# Tuning a minibinder against a carrier domain protein

The starting design is a helical, 89-residue minibinder set against a carrier domain-containing protein from unclassified Lachnospiraceae. All structures and outcomes here are computed; none comes from an experiment.

Target sequence: MSEGYAMESIIEEICQMLGKDFNVKDEITEDKQKLPLTSFFFGLNAAQLYQLLMAVEEKYNIYFAVSEIEKNGFGTVEEIARLVHLNL

Starting binder: VSRLLDFMRAAIRVIRLVPPARGRRITREDARELSRISRAIARLDASDVDDEELEAEVRELRKALRRLFRKYGTDDAREVQAAAREELQ

Co-folded model of the target and the binder:
């Protein structure tokens, strides 16, 4: 695993996952990456966020500690990408 | 702490809703396990357990819940969304 795995690549992969597996049909531009995943644009609920958590951990073969989720958040594309980046 | 536990509680609701909507039943053993997980989450949310104990318990609960979600839930995010919508007030 590479510690230098670029944030831009991780963001792109998470957006691809959202489009493919989470029914997000609109293009996720940079400004949308900062929006809550529960916002009208994404429309995810808490169960889907748990499902996304599992999918992300499986994709990157990582585990997010409770403290990391509380400290960094898990509510936006940007926050999730940061969590992934910190754990690679 | 409560955000991750909120996600887990929501996943439990999906597991309870999707099989009946498909005309399927959760086994008695698995239903007891869901109840056990739900009670453990409630306890952790209400307690002042130290961080090390919290991490260990949540890790085990997440493993158990993942197995049940794979067995009874759905990988289809649209179906998860529909089930959660049925729970809304």
């Amino acid at each position: 695993m590479s510690e230098g795995y670029a944030m831009e690549s991780i963001i792109e992969e998470i957006c691809q996952m959202l489009g493919k597996d989470f029914n997000v049909k609109d293009e996720i531009t940079e400004d949308k990456q900062k929006l809550p995943l529960t916002s009208f644009f994404f429309g995810l609920n808490a169960a889907q966020l748990y499902q996304l958590l599992m999918a992300v951990e499986e994709k990157y073969n990582i585990y997010f500690a409770v403290s990391e989720i509380e400290k960094n958040g898990f509510g936006t594309v940007e926050e999730i990408a940061r969590l992934v980046h910190l754990n690679l | 702490v409560s955000r991750l536990l909120d996600f887990m509680r929501a996943a439990i609701r999906v597991i309870r809703l999707v099989p009946p909507a498909r005309g399927r039943r959760i086994t008695r053993e698995d239903a007891r396990e869901l109840s056990r997980i739900s009670r453990a989450i409630a306890r952790l949310d209400a307690s002042d357990v130290d961080d090390e104990e919290l991490e260990a318990e949540v890790r085990e609960l997440r493993k158990a819940l993942r197995r049940l979600f794979r067995k009874y839930g759905t990988d289809d995010a649209r179906e998860v969304q529909a089930a959660a919508r049925e729970e809304l007030q």

Binder helix 1 lays Leu4, Phe7 and Ala11 across a largely hydrophobic patch that includes target Leu49, Tyr50, Val66 and Ile69. On helix 3, binder Glu55 and Arg62 hydrogen-bond to the target backbone, and Arg62 also pairs with target Glu57. Helix 4 rests near target Phe22 and Gln48.

Every swap is in the binder. Each mutant is made from, and compared with, the parent, meaning the best design so far.

## The flanking helices and their neighbours

Q: What do Ser2Lys, Arg3Asn, Thr74Gln and Val80Glu do together?

A: They are predicted to diminish binding, so the starting design remains the parent. Binder Val80 sits against target Ala47 and Gln48, whereas glutamate finds no lasting partner, perhaps because a charge is costly to bury there. Binder positions 3 and 74 also lose their backbone hydrogen bonds to target Glu70 and Gln51.

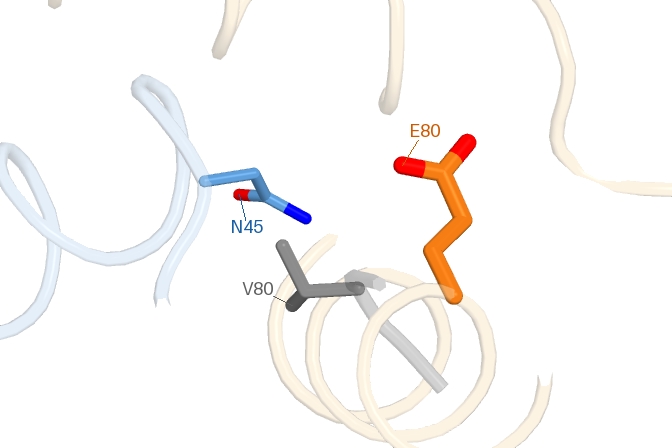
Val80Glu near target Asn45, with the old binder overlaid on the new pose, the old side chain gray, the new one orange and target residues blue. Only one of the repeated predictions is pictured each time, with dashes for its possible hydrogen bonds; the text goes by what most predictions agree on, which may be fewer bonds.

Q: How does Glu55Ala with Leu65Ile fare?

A: The pair is predicted to be strongly deleterious. Alanine lacks the carboxylate with which binder Glu55 hydrogen-bonds to the backbone of target Val66 and Ser67. Binder Ile65 still meets target Tyr50, making position 55 the likelier cause.

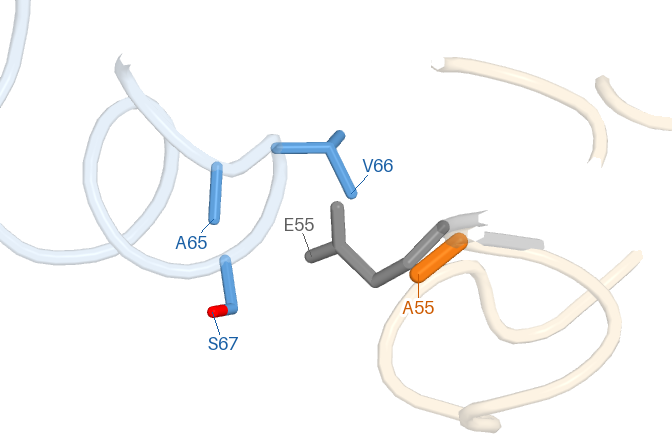
Glu55Ala beside target Ala65, Val66 and Ser67.

Q: What about Arg3Leu, Leu4Ile, Phe7Leu and Gln81Lys?

A: These are predicted to boost binding, and the mutant becomes the parent. Binder Leu3 keeps the backbone bond to target Glu70 and adds nonpolar contact with target Ile69 and Phe74. The smaller binder Leu7 gives up target Phe74 but retains its other partners, while binder Ile4 and Lys81 preserve the earlier contacts. Better coverage of the hydrophobic patch is plausible, though no swap is tested alone.

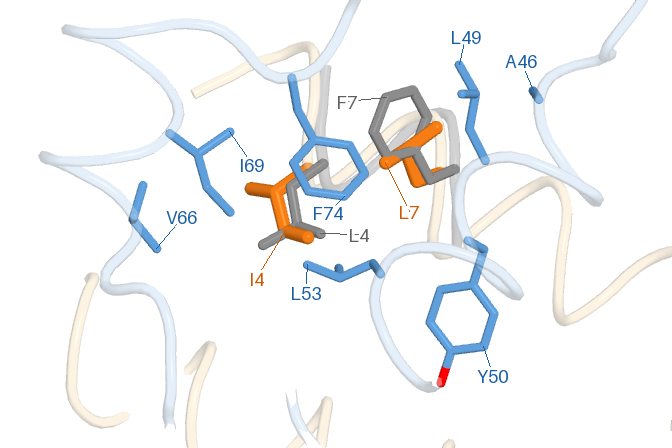
Phe7Leu and Leu4Ile among target Leu49, Tyr50, Val66, Ile69 and Phe74.

Q: What follows from Ser38Gly and Arg78Gln?

A: Predicted binding diminishes sharply. Binder position 38 stays off the target and position 78 only grazes target Asn23 either way, so their contacts do not explain it. Glycine may destabilize helix 2, since its flexible backbone favors unfolding.

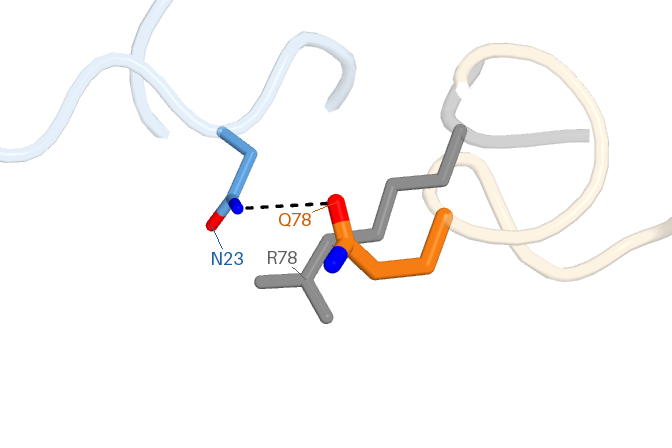
Arg78Gln next to target Asn23.

## Helix 3 and the target backbone

Q: How do Leu65Asp and Arg78Tyr compare with the parent?

A: They are predicted to be deleterious. Binder Asp65 hydrogen-bonds to target Tyr50 where leucine lies against it, and that bond may not repay the cost of stripping water from a charge. Binder Tyr78 makes no lasting contact, and binder Glu55 lets go of target Ser67.

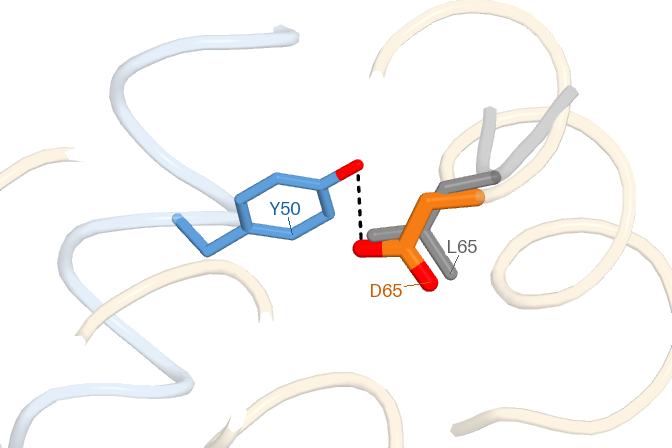
Leu65Asp beside target Tyr50.

Q: What happens with Glu55Leu and Arg78Gln?

A: The mutant is predicted to diminish binding greatly. Binder Leu55 still touches target Val66, but its side chain cannot make glutamate's hydrogen bonds. Binder Gln78 remains marginal, and binder Ile4 comes away from target Val66 and Ile69.

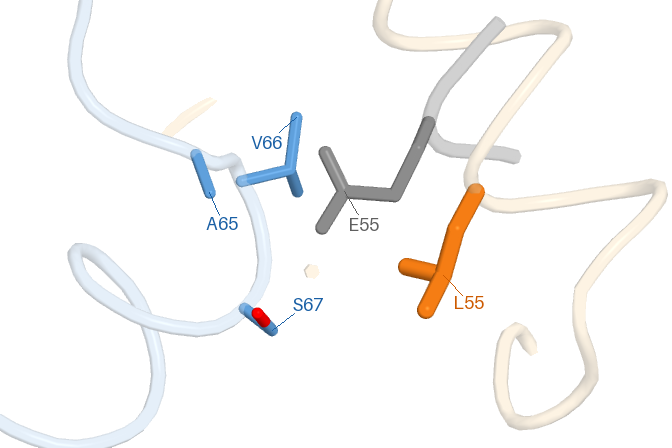
Glu55Leu facing target Ala65, Val66 and Ser67.

Q: And Glu55Asp together with Arg62Gly?

A: A strongly deleterious effect is predicted. Binder Asp55 keeps the charge and the bond to the backbone of target Val66, but seems too short to hold target Ser67 as well. Glycine removes binder Arg62's salt bridge to target Glu57, its bond to the backbone of target Phe64 and its contact with target Leu53 and Tyr63. Either loss could matter.

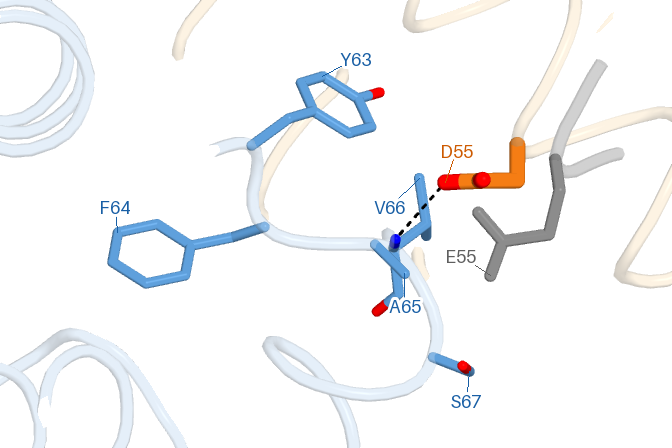
Glu55Asp along the target stretch from Tyr63 to Ser67.

Q: What is the effect of Glu55Leu, Arg59Gly, Val80Ile and Lys81Arg?

A: They are predicted to diminish binding markedly. Binder Ile80 extends to target Gln51, but binder Glu55's hydrogen bonds vanish, as does binder Lys81's bond to the backbone of target Gly43. Binder Gly59 trades side-chain contact with target Tyr63 for a backbone bond and may loosen helix 3.

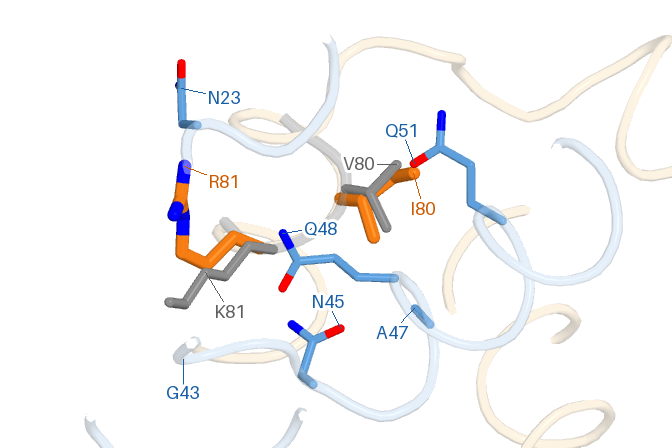
Val80Ile and Lys81Arg near target Gly43, Asn45, Ala47, Gln48 and Gln51.

## Around the target's Ala47 and Tyr50

Q: What comes of Thr74Ile and Ala84Gly?

A: The pair is predicted to be beneficial and is carried into the new parent. Neither position makes much contact before or after. Nearby, binder Val80 gains target Gln51 and binder Lys81 gains a backbone bond to target Asn45, although the salt bridge from binder Arg70 to target Glu58 is among the losses. Removing a methyl group may let helix 4 settle closer, but the contacts leave the cause open.

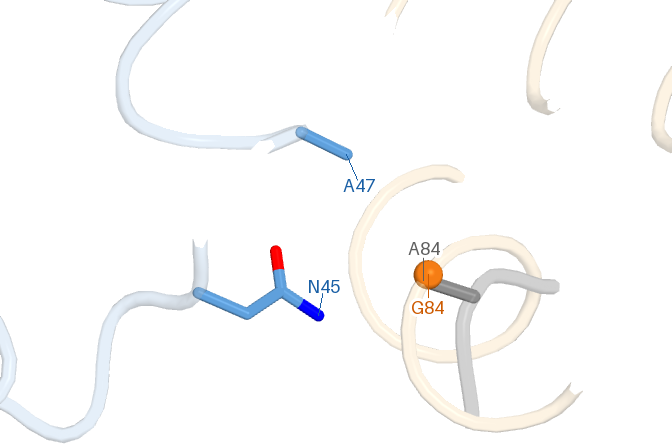
Ala84Gly beside target Asn45 and Ala47.

Q: How do Leu3Tyr, Leu7Lys, Ala11Gly and Leu65Phe fare?

A: They are predicted to be highly deleterious, and the binder shifts on the target. Binder Lys7 brings a charge among target Ala46, Leu49 and Tyr50, probably a poor setting for it, while binder Gly11 loses alanine's contact with that tyrosine. Binder Tyr3 leans more fully on target Ile69 and Phe74, and binder Phe65 keeps target Tyr50.

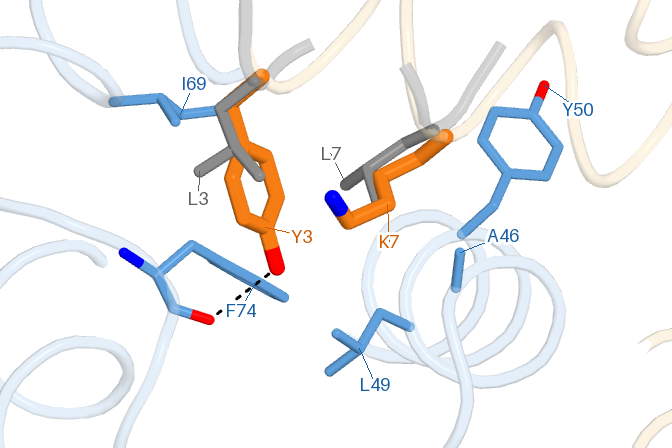
Leu7Lys and Leu3Tyr among target Ala46, Leu49, Tyr50, Ile69 and Phe74.

Q: What do Arg62Glu and Ala77Gly do?

A: They are predicted to diminish binding severely. Binder Glu62 hydrogen-bonds to target Tyr50 and Tyr63, but puts a negative charge near target Glu57, likely turning a salt bridge into repulsion. Binder Gly77 also loses alanine's contact with target Phe22.

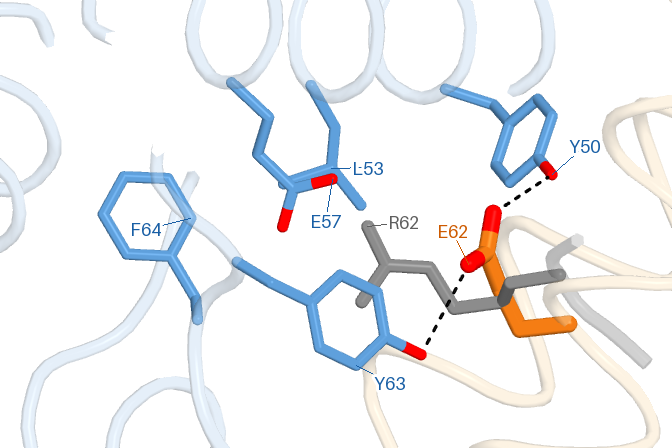
Arg62Glu among target Tyr50, Leu53, Glu57, Tyr63 and Phe64.

Q: What about Ala11Leu with Arg59Val?

A: This mutant is predicted to be very deleterious. It cannot be placed reliably on the target, so its contacts are unknown. In the parent, binder Ala11 abuts target Tyr50 and binder Arg59 lies along target Tyr63. Leucine may crowd the former ring, and valine may fall short of the latter.

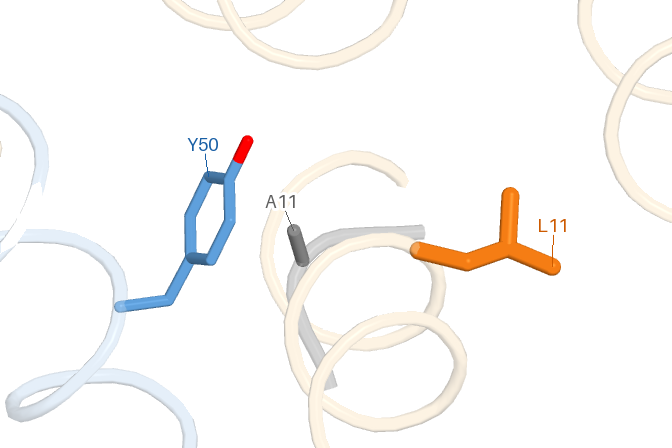
Ala11Leu by target Tyr50, with the mutant overlaid on the parent's pose.

## Helix 4 and the loop before it

Q: How does Phe69Met with Ala77Pro compare?

A: Binding is predicted to diminish substantially. Binder Met69 keeps target Tyr50 and Met54 and adds target Gln51. Binder Pro77 touches target Asp21, Phe22 and Gln51 but loses the backbone bond to target Gln48, plausibly because proline has no amide hydrogen. Binder Arg62 also releases the backbone of target Phe64.

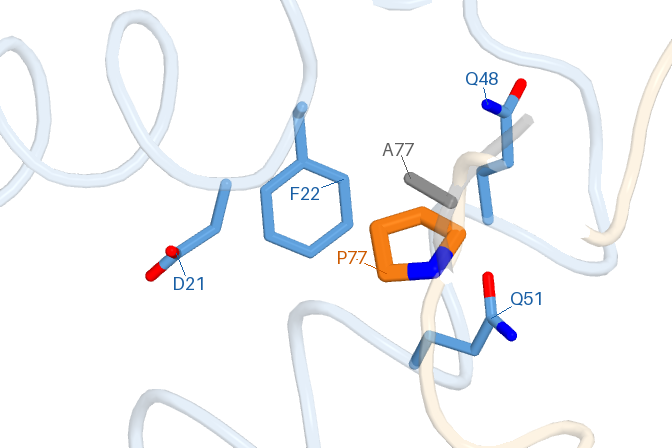
Ala77Pro near target Asp21, Phe22, Gln48 and Gln51.

Q: What results from Glu55Trp, Ala77Ser, Arg78Ser and Lys81Asn?

A: The set is predicted to be strongly deleterious. Binder Ser77 and Asn81 add hydrogen bonds to the target's Asp21 backbone and Gln48, respectively, while binder Ser78 leaves target Asn23. Binder Trp55 rests on target Val66 without glutamate's hydrogen bonds, a loss that the gains on helix 4 apparently cannot offset.

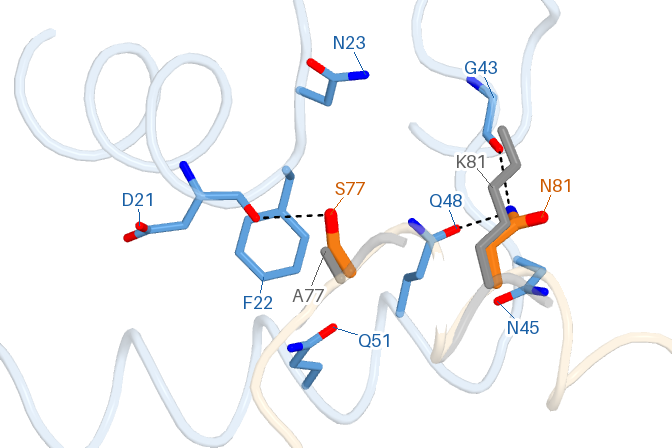
Ala77Ser and Lys81Asn near target Asp21, Phe22, Gly43, Asn45 and Gln48.

Q: What happens with Met8Val and Asp76Leu?

A: They are predicted to diminish binding steeply. Binder position 8 only brushes target Tyr50 either way. Binder Leu76 gains contact with target Ala47 and Gln51, but its neighbours Asp75 and Ala77 lose their backbone bonds to target Gln51 and Gln48. Accommodating leucine may distort the loop.

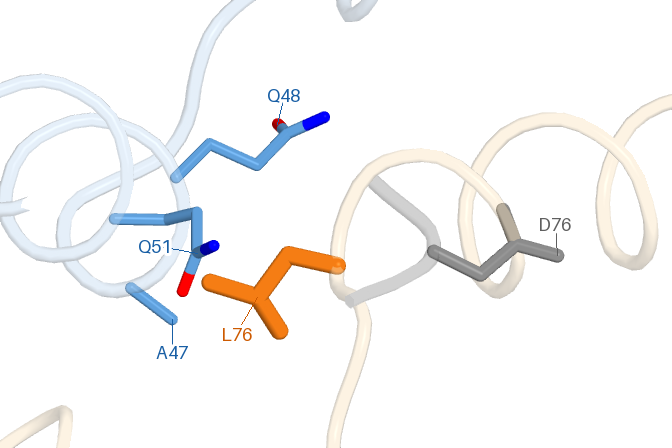
Asp76Leu beside target Ala47, Gln48 and Gln51.

## Helix 3 and the amino terminus

Q: How do Val1Pro, Arg62Tyr, Phe69Met and Arg78Gln fare?

A: They are predicted to be highly deleterious, and no dependable bound arrangement emerges. In the parent, these positions meet target Glu70, Glu57, Met54 and Asn23, respectively, among others. Tyrosine cannot supply arginine's salt bridge, which makes binder position 62 a reasonable suspect.

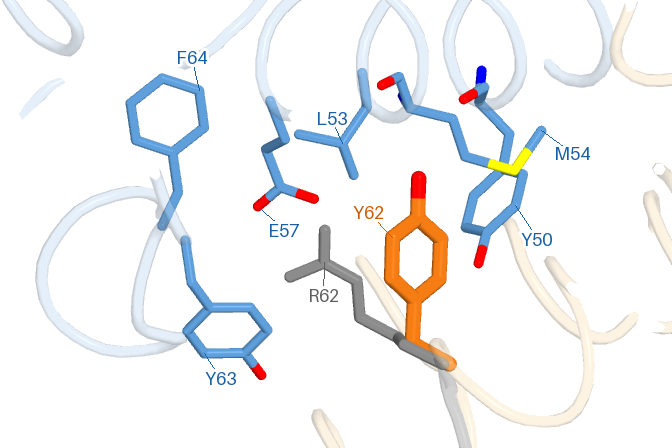
Arg62Tyr near target Leu53, Glu57, Tyr63 and Phe64, with the mutant overlaid on the parent's pose.

Q: What is the effect of Leu54Lys and Leu65Val?

A: They are predicted to diminish binding. Binder Lys54 abandons leucine's nonpolar contact with target Val66. Binder Val65 still reaches target Tyr50, though a shorter, beta-branched residue may seat the helix differently: binder Glu55 loses its bond to the backbone of target Ser67, and binder Arg62 leaves target Leu53.

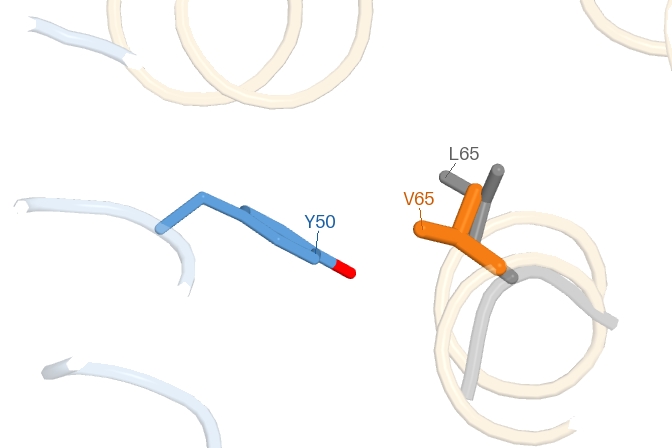
Leu65Val against target Tyr50.

Q: What do Ser2Pro and Asp6Val do?

A: They are predicted to boost binding, and both are kept. Binder Pro2 rests against target Glu70, where serine has no stable contact. Binder Leu3 gains a backbone bond to that glutamate, and binder Met8 settles on target Tyr50. Proline may steady the start of helix 1, although binder Val6, off the target like the aspartate before it, could contribute indirectly.

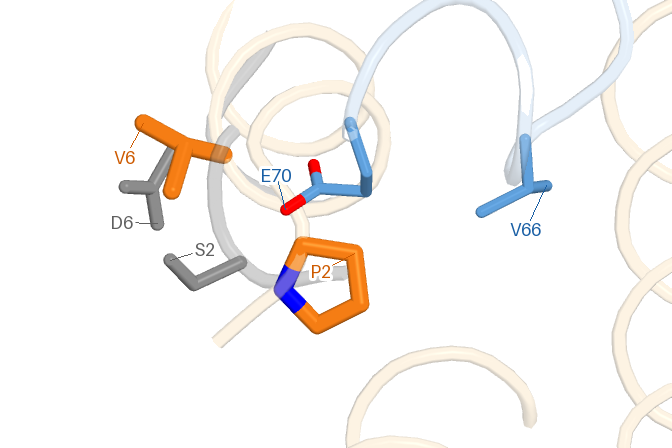
Ser2Pro and Asp6Val with target Val66 and Glu70.

## The whole interface

The best design carries Ser2Pro, Arg3Leu, Leu4Ile, Asp6Val, Phe7Leu, Thr74Ile, Gln81Lys and Ala84Gly. Together they are predicted to boost binding greatly over the start, and the interface is modelled with confidence.

Final binder: VPLILVLMRAAIRVIRLVPPARGRRITREDARELSRISRAIARLDASDVDDEELEAEVRELRKALRRLFRKYGIDDAREVKAAGREELQ

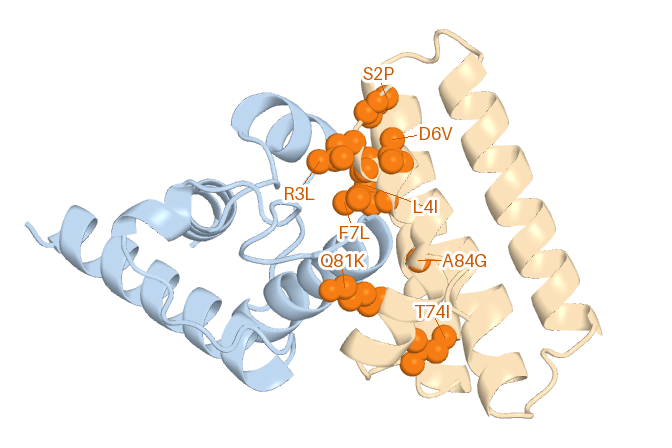
The final complex, with the target pale blue, the binder pale orange and side chains that differ from the start as orange spheres.

Every mutant combines swaps, so preferences at single positions are inferences. Most clearly, the predictions favor binder Glu55, whose carboxylate reaches the backbone of target Val66 and Ser67, and binder Arg62, whose long, positive side chain engages target Glu57 and the Phe64 backbone. All mutants replacing either fare far worse.

Around these anchors, the predictions favor aliphatic side chains at binder positions 3, 4 and 7 for the hydrophobic patch, with proline just ahead of them. They also favor binder Leu54 against target Val66, and the binder's small Ala11, Leu65 and aromatic Phe69 around target Tyr50. On helix 4, they favor binder Ala77, a nonpolar Val80 and a hydrogen-bonding Lys81 around target Gln48, with binder Arg78 left in place.

The predictions argue against charges at binder positions 7, 54, 65 and 80, an acid facing target Glu57, and added bulk that costs hydrogen bonds to or from the backbone.